Substitutions in a minibinder against a SprT-like domain-containing protein

The target was a SprT-like domain-containing protein from the unclassified Parcubacteria group.

Target sequence: MGEKIQREHIDTHHEALTVILFDCACEALGLEGYTCRSLRRKSPRGTVLRSYRLGYINLRKKVVTLEMYTYKERRPRSYPALLRTISHELAHVQRPPYRQFFKGRWINRIHYPEFYQQVKQNIVIFKQHPVLQPHFEN

Starting binder sequence: MTEAELKERARAALRRQGLNPDDYVNLTVTRFTDDDGEEYYEVDADTVGDVPPDDVWLAMGLNDQ

Computed backbone of the complex, before any changes:
């Protein structure tokens, strides 16, 4: 007999705060026109997921989708964890993908050294922002 | 776990997302702990050829079968 299937409870306060923090993060980085949405599972059943996405960005639509809850227990993710995810996704705007011809084929560079450096720089900026700074764990 | 084993698990994670692992290169796998204390791996990748430069940033469990 399988485990009882649990329906995940949406924490509207947590999601509203996450959107506010996202908007502050965009302002802190000088990025305009981006919106944030919570990742929704179409059919969350009682089985343990083997892999999942933490976030992604649609650069054309300017929409960031965030996993706002933890993997197994589906509890609200901490705001330092969310801001790291937000930094990662917004760094794709600041350090966009580029094409490189390498060893006879084209490679789309997406996650390159300057991208990761930008993620770190964004976190430094957030830690100095009056709204975002209190949410970081040092 | 060896680098080769981590790479193969990352390729399997791509397949579970409906992606062809041969379309991805420069796989970077990093270990993290979530807010519930669960350890997991994050996988980043680049794409080749005409594959769109989609953001591939996945999480996979340590004991993925």
């Amino acid at each position: 007999m399988g485990e009882k299937i649990q329906r995940e409870h949406i924490d509207t306060h947590h999601e509203a705060l996450t959107v506010i923090l996202f908007d502050c993060a965009c302002e802190a980085l000088g990025l305009e026109g981006y919106t944030c949405r919570s990742l929704r599972r179409k059919s969350p059943r009682g089985t343990v997921l083997r892999s999942y996405r933490l976030g992604y960005i649609n650069l054309r639509k300017k929409v960031v989708t965030l996993e706002m809850y933890t993997y197994k227990e589906r509890r609200p993710r901490s705001y330092p964890a969310l801001l790291r995810t937000i930094s990662h996704e917004l760094a794709h705007v600041q350090r966009p993908p580029y094409r490189q011809f390498f060893k006879g084929r084209w490679i789309n560079r997406i996650h390159y050294p300057e991208f990761y450096q930008q993620v770190k720089q964004n976190i430094v900026i957030f830690k100095q922002h009056p709204v975002l700074q209190p949410h970081f764990e040092n | 776990m060896t680098e080769a084993e981590l790479k193969e698990r990352a390729r399997a994670a791509l397949r579970r997302q409906g992606l062809n692992p041969d379309d991805y290169v420069n796989l970077t796998v990093t270990r993290f702990t979530d807010d519930d204390g669960e350890e997991y791996y994050e996988v980043d990748a680049d794409t080749v050829g005409d594959v769109p430069p989609d953001d591939v940033w996945l999480a996979m469990g340590l004991n993925d079968q």

All structures and binding changes described here were computed predictions, not observations.

Trial 1 made the binder substitutions N26R and E42D. Loop residue N26 had grazed target I107 and R109, while strand residue E42 had rested on target L54. Bearing both, the binder was predicted to bind less strongly than the reference, the best design so far, here the starting one. Its R26 hydrogen-bonded to target Q100 but lay near the positive target R109, its D42 had no steady contact, and the pose shifted. Charge repulsion or lost packing could explain the decline.

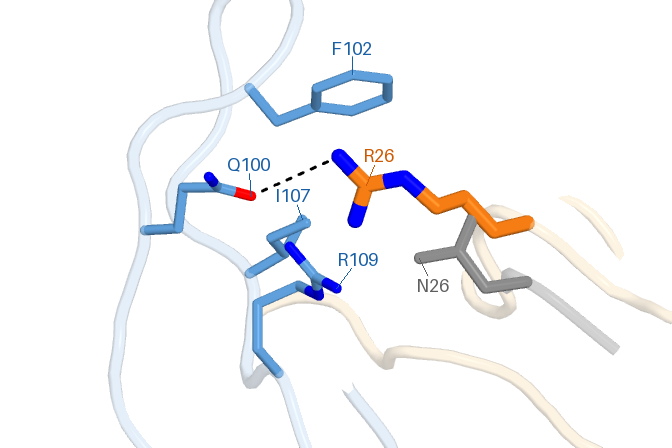
N26R with target Q100, F102, I107 and R109, showing the old side chain in gray, the new in orange and target residues in blue. Only one of the repeated predictions is pictured each time, with dashes for its possible hydrogen bonds; the text goes by what most predictions agree on, which may be fewer bonds.

Trial 2 combined two loop substitutions, D35L and D46Q. Binder D35 had hydrogen-bonded to target S78, while binder D46 had formed a salt bridge with target R109 and hydrogen bonds to the target backbone at I110 and H111. The model estimated that the pair diminished binding. The leucine lay against target P80, A81 and R84. The neutral glutamine kept the hydrogen bonds but lost the salt bridge, a plausible cost.

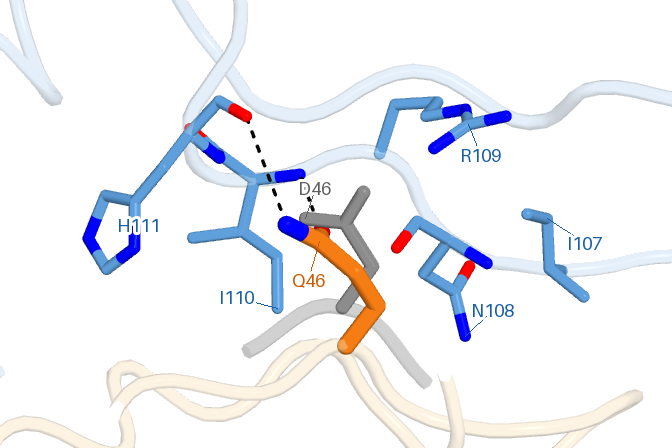
D46Q with target R109, I110 and H111.

Trial 3 introduced L58E in the third strand and D64P in the tail, where the old residues had touched target R53 and R50, respectively. This variant was predicted to bind about as tightly as the reference, which was retained. The glutamate met target Y52 through packing and a backbone hydrogen bond, while the proline made no lasting contact. Gains and losses may have balanced.

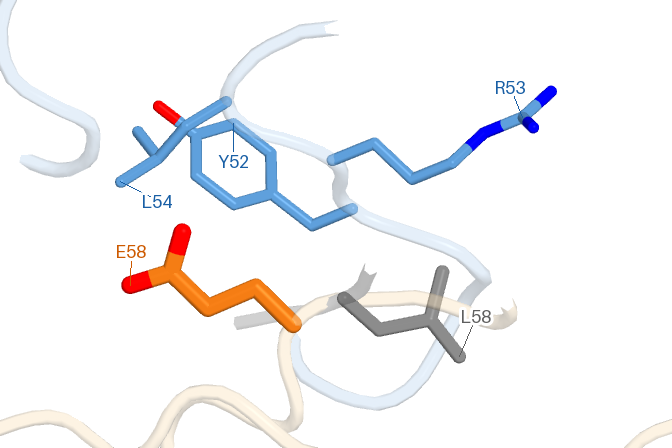
L58E with target Y52, R53 and L54.

Trial 4 paired A45K with D55E. The backbone of binder loop residue A45 had bonded to target H111. Binder D55, in the third strand, had hydrogen-bonded to target R53, H92 and H111, close to the negative target E89. Under these substitutions, modelled binding was worse. The binder moved, its lysine only brushing target I110 and its glutamate finding no steady partner. Either longer side chain may have fitted poorly.

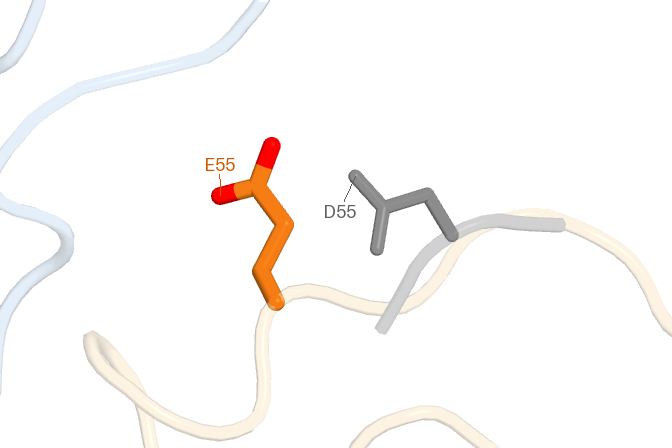
D55E, with the old binder laid onto the new pose and no target residue near enough to draw.

Trial 5 tried L58I and D64Q, again replacing the residues against target R53 and R50. The predicted affinity came out about even with the reference, which stayed. The isoleucine only skimmed target S51 and Y52, and the glutamine held no contact. Together with trial 3, this suggested that neither original side chain was essential.

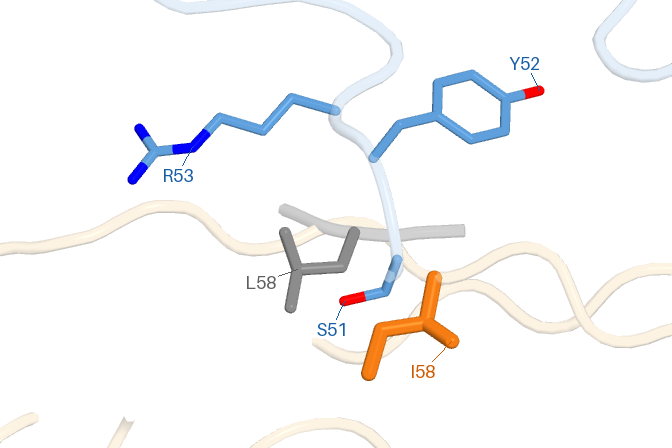
L58I with target S51, Y52 and R53.

Trial 6 made D46R and L58F, replacing the aspartate paired with target R109 and the leucine against target R53. With these substitutions, the binder was predicted to bind far less strongly. It could not be placed reliably, so its contacts were unknown. An arginine facing target R109 would turn attraction into repulsion, a likely cause, although the phenylalanine may have contributed.

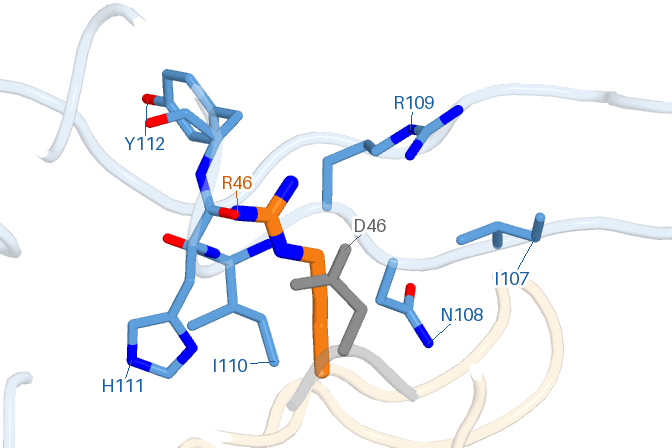
D46R laid onto the earlier design's pose, with target I107 through Y112.

Trial 7 combined D46Q, at the same salt bridge, with Q65W at the binder's terminus, whose backbone had bonded to target R50. The model estimated that binding weakened. The new glutamine lay against target N108 and R109 without the aspartate's salt bridge or hydrogen bonds, and the tryptophan found no stable contact. The evidence pointed toward a need for negative charge at binder position 46, though that position never changed alone.

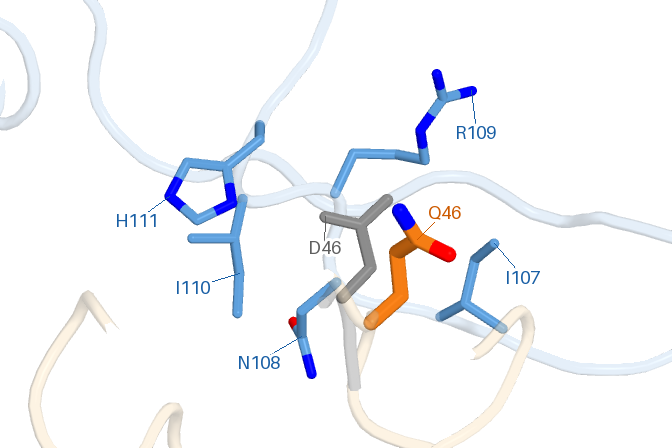
D46Q with target I107 through H111.

Trial 8 brought together A45N, D54A and L58E. The alanine's backbone had bonded to target H111, the loop aspartate had grazed target I110, and the leucine had touched target R53. The variant was predicted to bind less tightly than the reference. In a shifted pose, the glutamate formed salt bridges with target R41 and R45, but the bond to target H111 disappeared, as did contacts from the binder's helix to target R50 and S51. The new charge pairs apparently could not repay those losses.

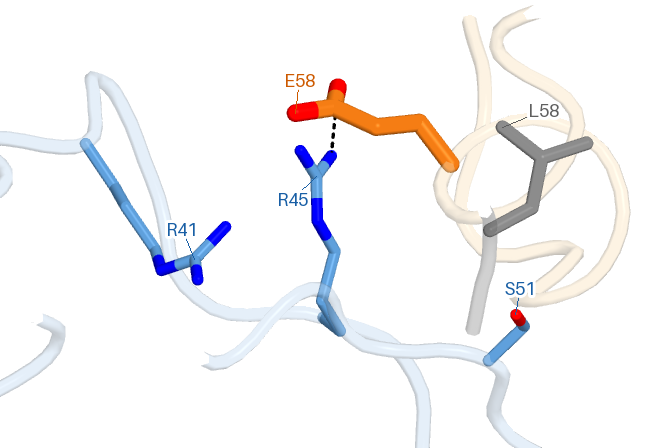
L58E with target R41, R45 and S51, the old binder laid onto the new pose.

Trial 9 made two strand substitutions, D34G and A59Q. Binder D34 had lightly touched target T70 and Y71, while binder A59 had paired backbones with target Y52 and nestled against target Y52 and L54. Under this pair, computed binding was worse. The glutamine kept the alanine's contacts and added a hydrogen bond to target Y52, so its contacts did not explain the result. Glycine may have loosened the first strand, since nearby binder D36 lost its hold on target T70.

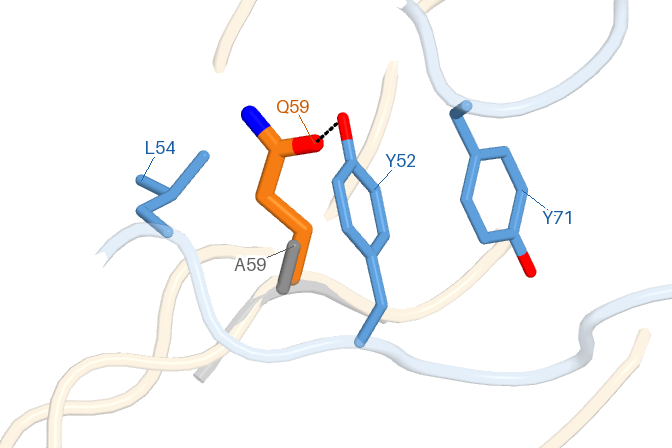
A59Q with target Y52, L54 and Y71.

Trial 10 introduced W57F and N63K. The tryptophan, in the third strand, had lain against target L54, T85, H88 and E89, while the loop asparagine had no steady contact. The predicted affinity came out ahead, and this variant became the reference. The phenylalanine stayed against target L54 and H88 and gained a backbone hydrogen bond with the former, whereas the lysine remained free. Elsewhere, binder E38 formed a salt bridge with target K72. The smaller ring may have let the strand settle closer, though its effect was not isolated.

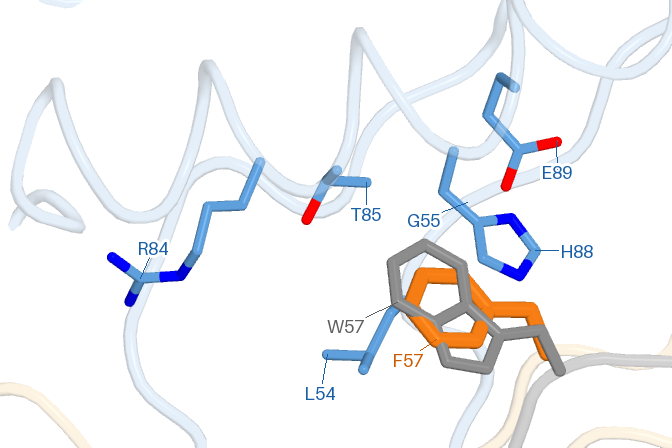
W57F with target L54, G55, T85, H88 and E89.

Trial 11 made R16E in the helix and T28I in the first strand. The arginine had leaned on target R50, and the threonine had scarcely reached target Y116. Bearing both substitutions, the binder was predicted to bind more strongly, and both were carried forward. The glutamate touched target L49 and R50 and hydrogen-bonded to the target's R50 backbone and S51, while the isoleucine packed against target Y116. Removing a positive charge beside an arginine and adding nonpolar surface beside a ring could each have helped.

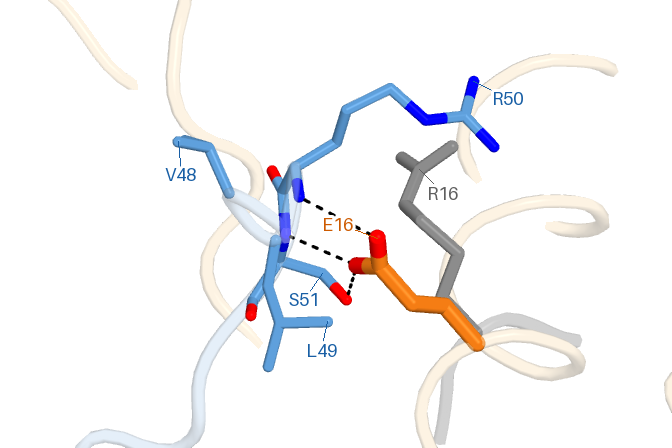
R16E with target V48, L49, R50 and S51.

Trial 12 combined E16F, D46V and V51S. The glutamate had bonded to target R50 and S51, the aspartate to target R109, I110 and H111, and the loop valine's backbone to target N108. The model estimated that these substitutions greatly diminished binding, and it gave no trustworthy pose. Nonpolar side chains cannot replace a carboxylate's hydrogen bonds, so two separate anchors were probably lost at once.

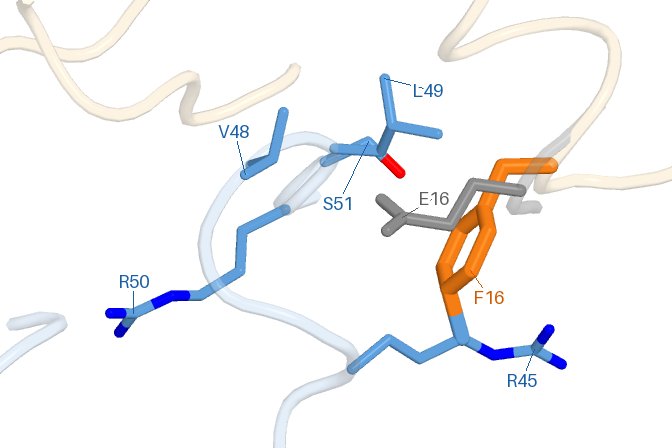
E16F with target R45, L49, R50 and S51.

Trial 13 tried F32K and G61Y. The phenylalanine, in the first strand, had touched target R84, and the loop glycine had paired backbones with target R50. This variant was predicted to bind more tightly than the reference and replaced it. The lysine made no steady contact, while the tyrosine kept the backbone bond and reached target Y52 and Y71. Aromatic packing where there had been no side chain seemed the likelier source of the gain.

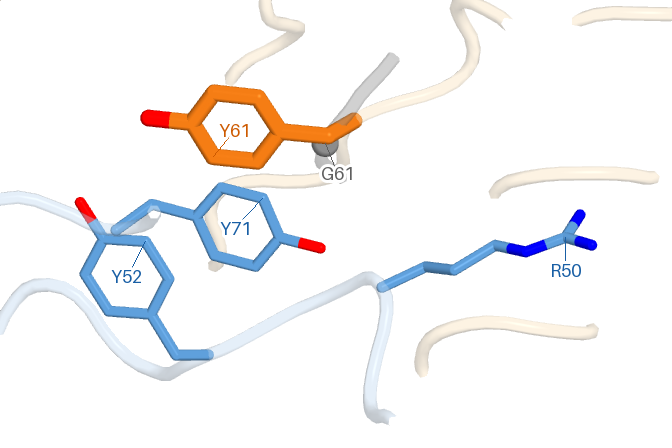
G61Y with target R50, Y52 and Y71.

Trial 14 made V29I, D55I and Y61Q. The valine, in the first strand, had no steady contact, the aspartate had bonded to target R53, H92 and H111 near target E89, and the tyrosine had touched target R50, Y52 and Y71. Under these substitutions, predicted binding was better, and all three entered the reference. Binder I55 paired backbones with target I57 and packed among target I57, L59, H92 and P97. Binder Q61 kept the backbone bond to target R50 and still touched target Y71, while binder I29 stayed out of contact. Exchanging a repelled charge for hydrophobic packing plausibly helped, consistent with trial 4, where D55E had kept that charge.

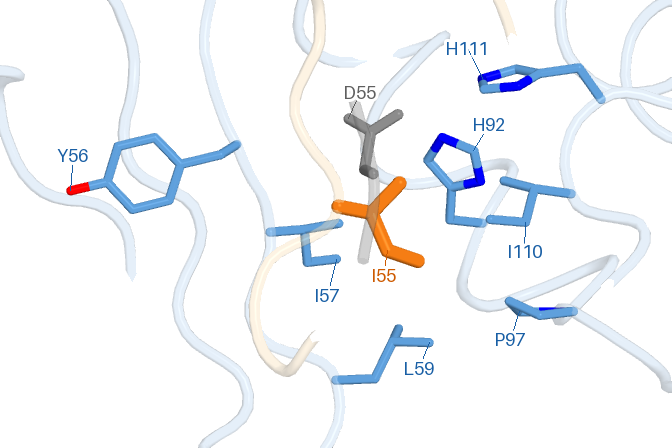
D55I with target I57, L59, H92 and P97.

Trial 15 paired A45Y with M60D. The alanine's backbone had bonded to target H111, and the methionine, in the third strand, had rested on target S51. The predicted affinity fell behind that of the reference. The tyrosine merely preserved the backbone bond. The aspartate gained a salt bridge with target R50, but binder Q17 lost contacts with target Y52 and R53, which may have mattered more.

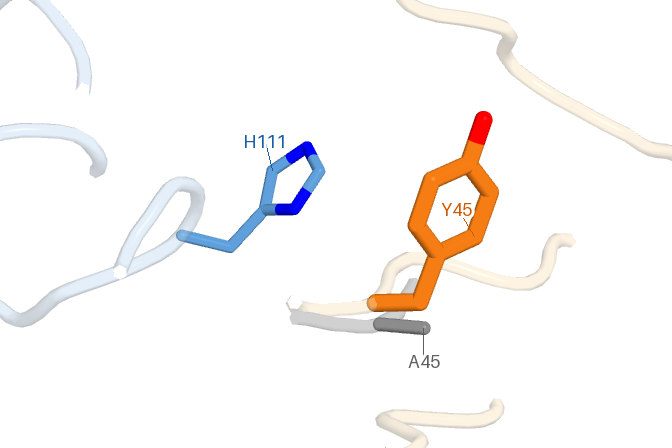
A45Y with target H111.

Trial 16 introduced P53N and A59D. The loop proline had grazed target I57, N58 and L59, and the alanine had sat against target Y52 and L54. Carrying this pair, the binder was expected to bind less strongly. The pose shifted, leaving the asparagine just brushing target L59 and the aspartate near the negative target E89, without the backbone bond to target Y52. A carboxylate probably suited the alanine's largely nonpolar site poorly.

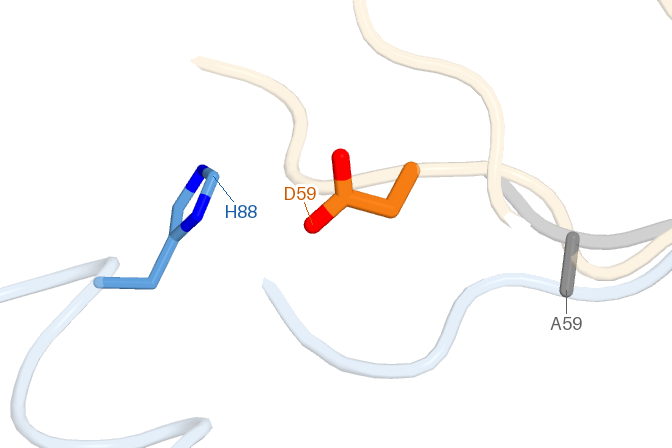
A59D with target H88, the old binder laid onto the new pose.

Trial 17 combined A13T in the helix with D36P and D54E in loops. Binder A13 had bonded through its backbone to target S51, binder D36 had engaged target T70, R77 and S78, and binder D54 had touched target Y56 and bonded to target N58. The model estimated that binding declined. The threonine and glutamate still touched those partners but without hydrogen bonds, and the proline lost contact. Missing polar bonds at any of these sites could have been responsible.

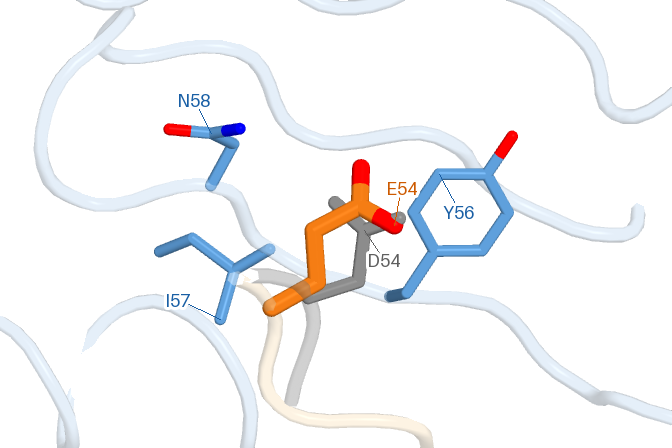
D54E with target Y56, I57 and N58.

Trial 18 made P53R and K63V, replacing loop residues that had only skimmed the target, the proline at I57 through L59 and the lysine at R50. The variant was predicted to bind far less tightly than the reference. The arginine lay against target I110, the valine had no steady partner, and the binder shifted, losing helix contacts with target L49, R50 and S51. As in trial 16, removing the proline coincided with a changed pose, suggesting that its rigidity shaped the loop.

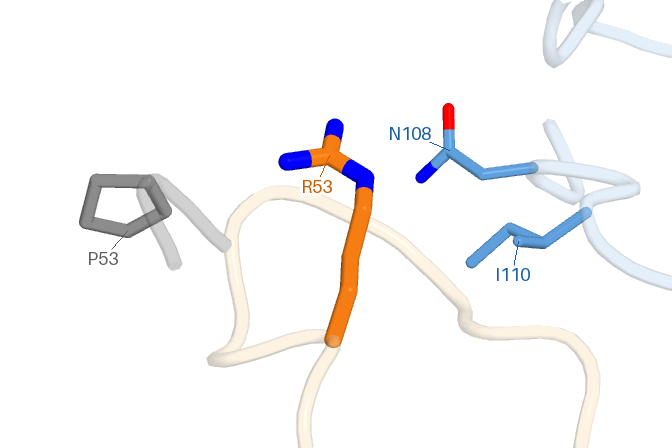
P53R with target N108 and I110, the old binder laid onto the new pose.

The best design overall came from trial 14 and carried R16E, T28I, V29I, F32K, D55I, W57F, G61Q and N63K. It was predicted to bind far better than the starting binder, with a confidently modelled interface.

Final binder sequence: MTEAELKERARAALREQGLNPDDYVNLIITRKTDDDGEEYYEVDADTVGDVPPDIVFLAMQLKDQ

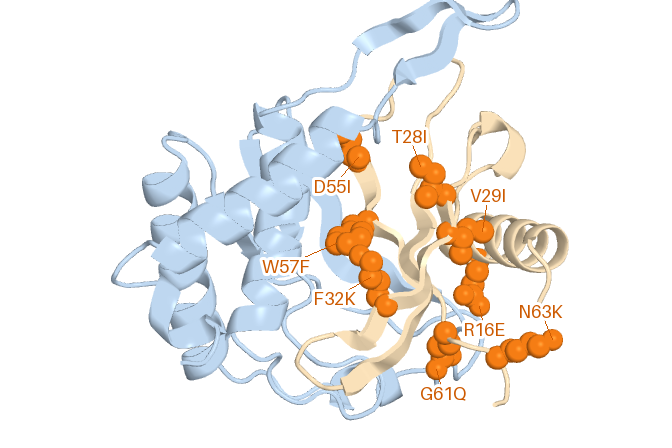
The final complex, with the target pale blue, the binder pale orange and side chains that differ from the start as orange spheres.

The predictions favored a binder whose residues 55, 57, 59 and 61 paired backbones with the target stretch from R50 to I57. The preferred side chains were a branched hydrophobic one at 55, phenylalanine at 57, a small alanine at 59, and glutamine or tyrosine at 61 to reach target Y71. In the binder's helix, they favored hydrogen-bonding E16 and Q17 beside target R50 through R53. A further anchor was the binder segment from 44 to 49, with alanine at 45 and a negative D46 facing target R109. Nonpolar binder I28 against target Y116 and polar binder D36 against target S78 added support.

Because substitutions always came in groups, these preferences remained inferences. The predictions disfavored variants that removed the charge at binder position 46, enlarged 45 or 59, or replaced the proline at 53, and they did not reward new salt bridges that came at the expense of the helix's contacts.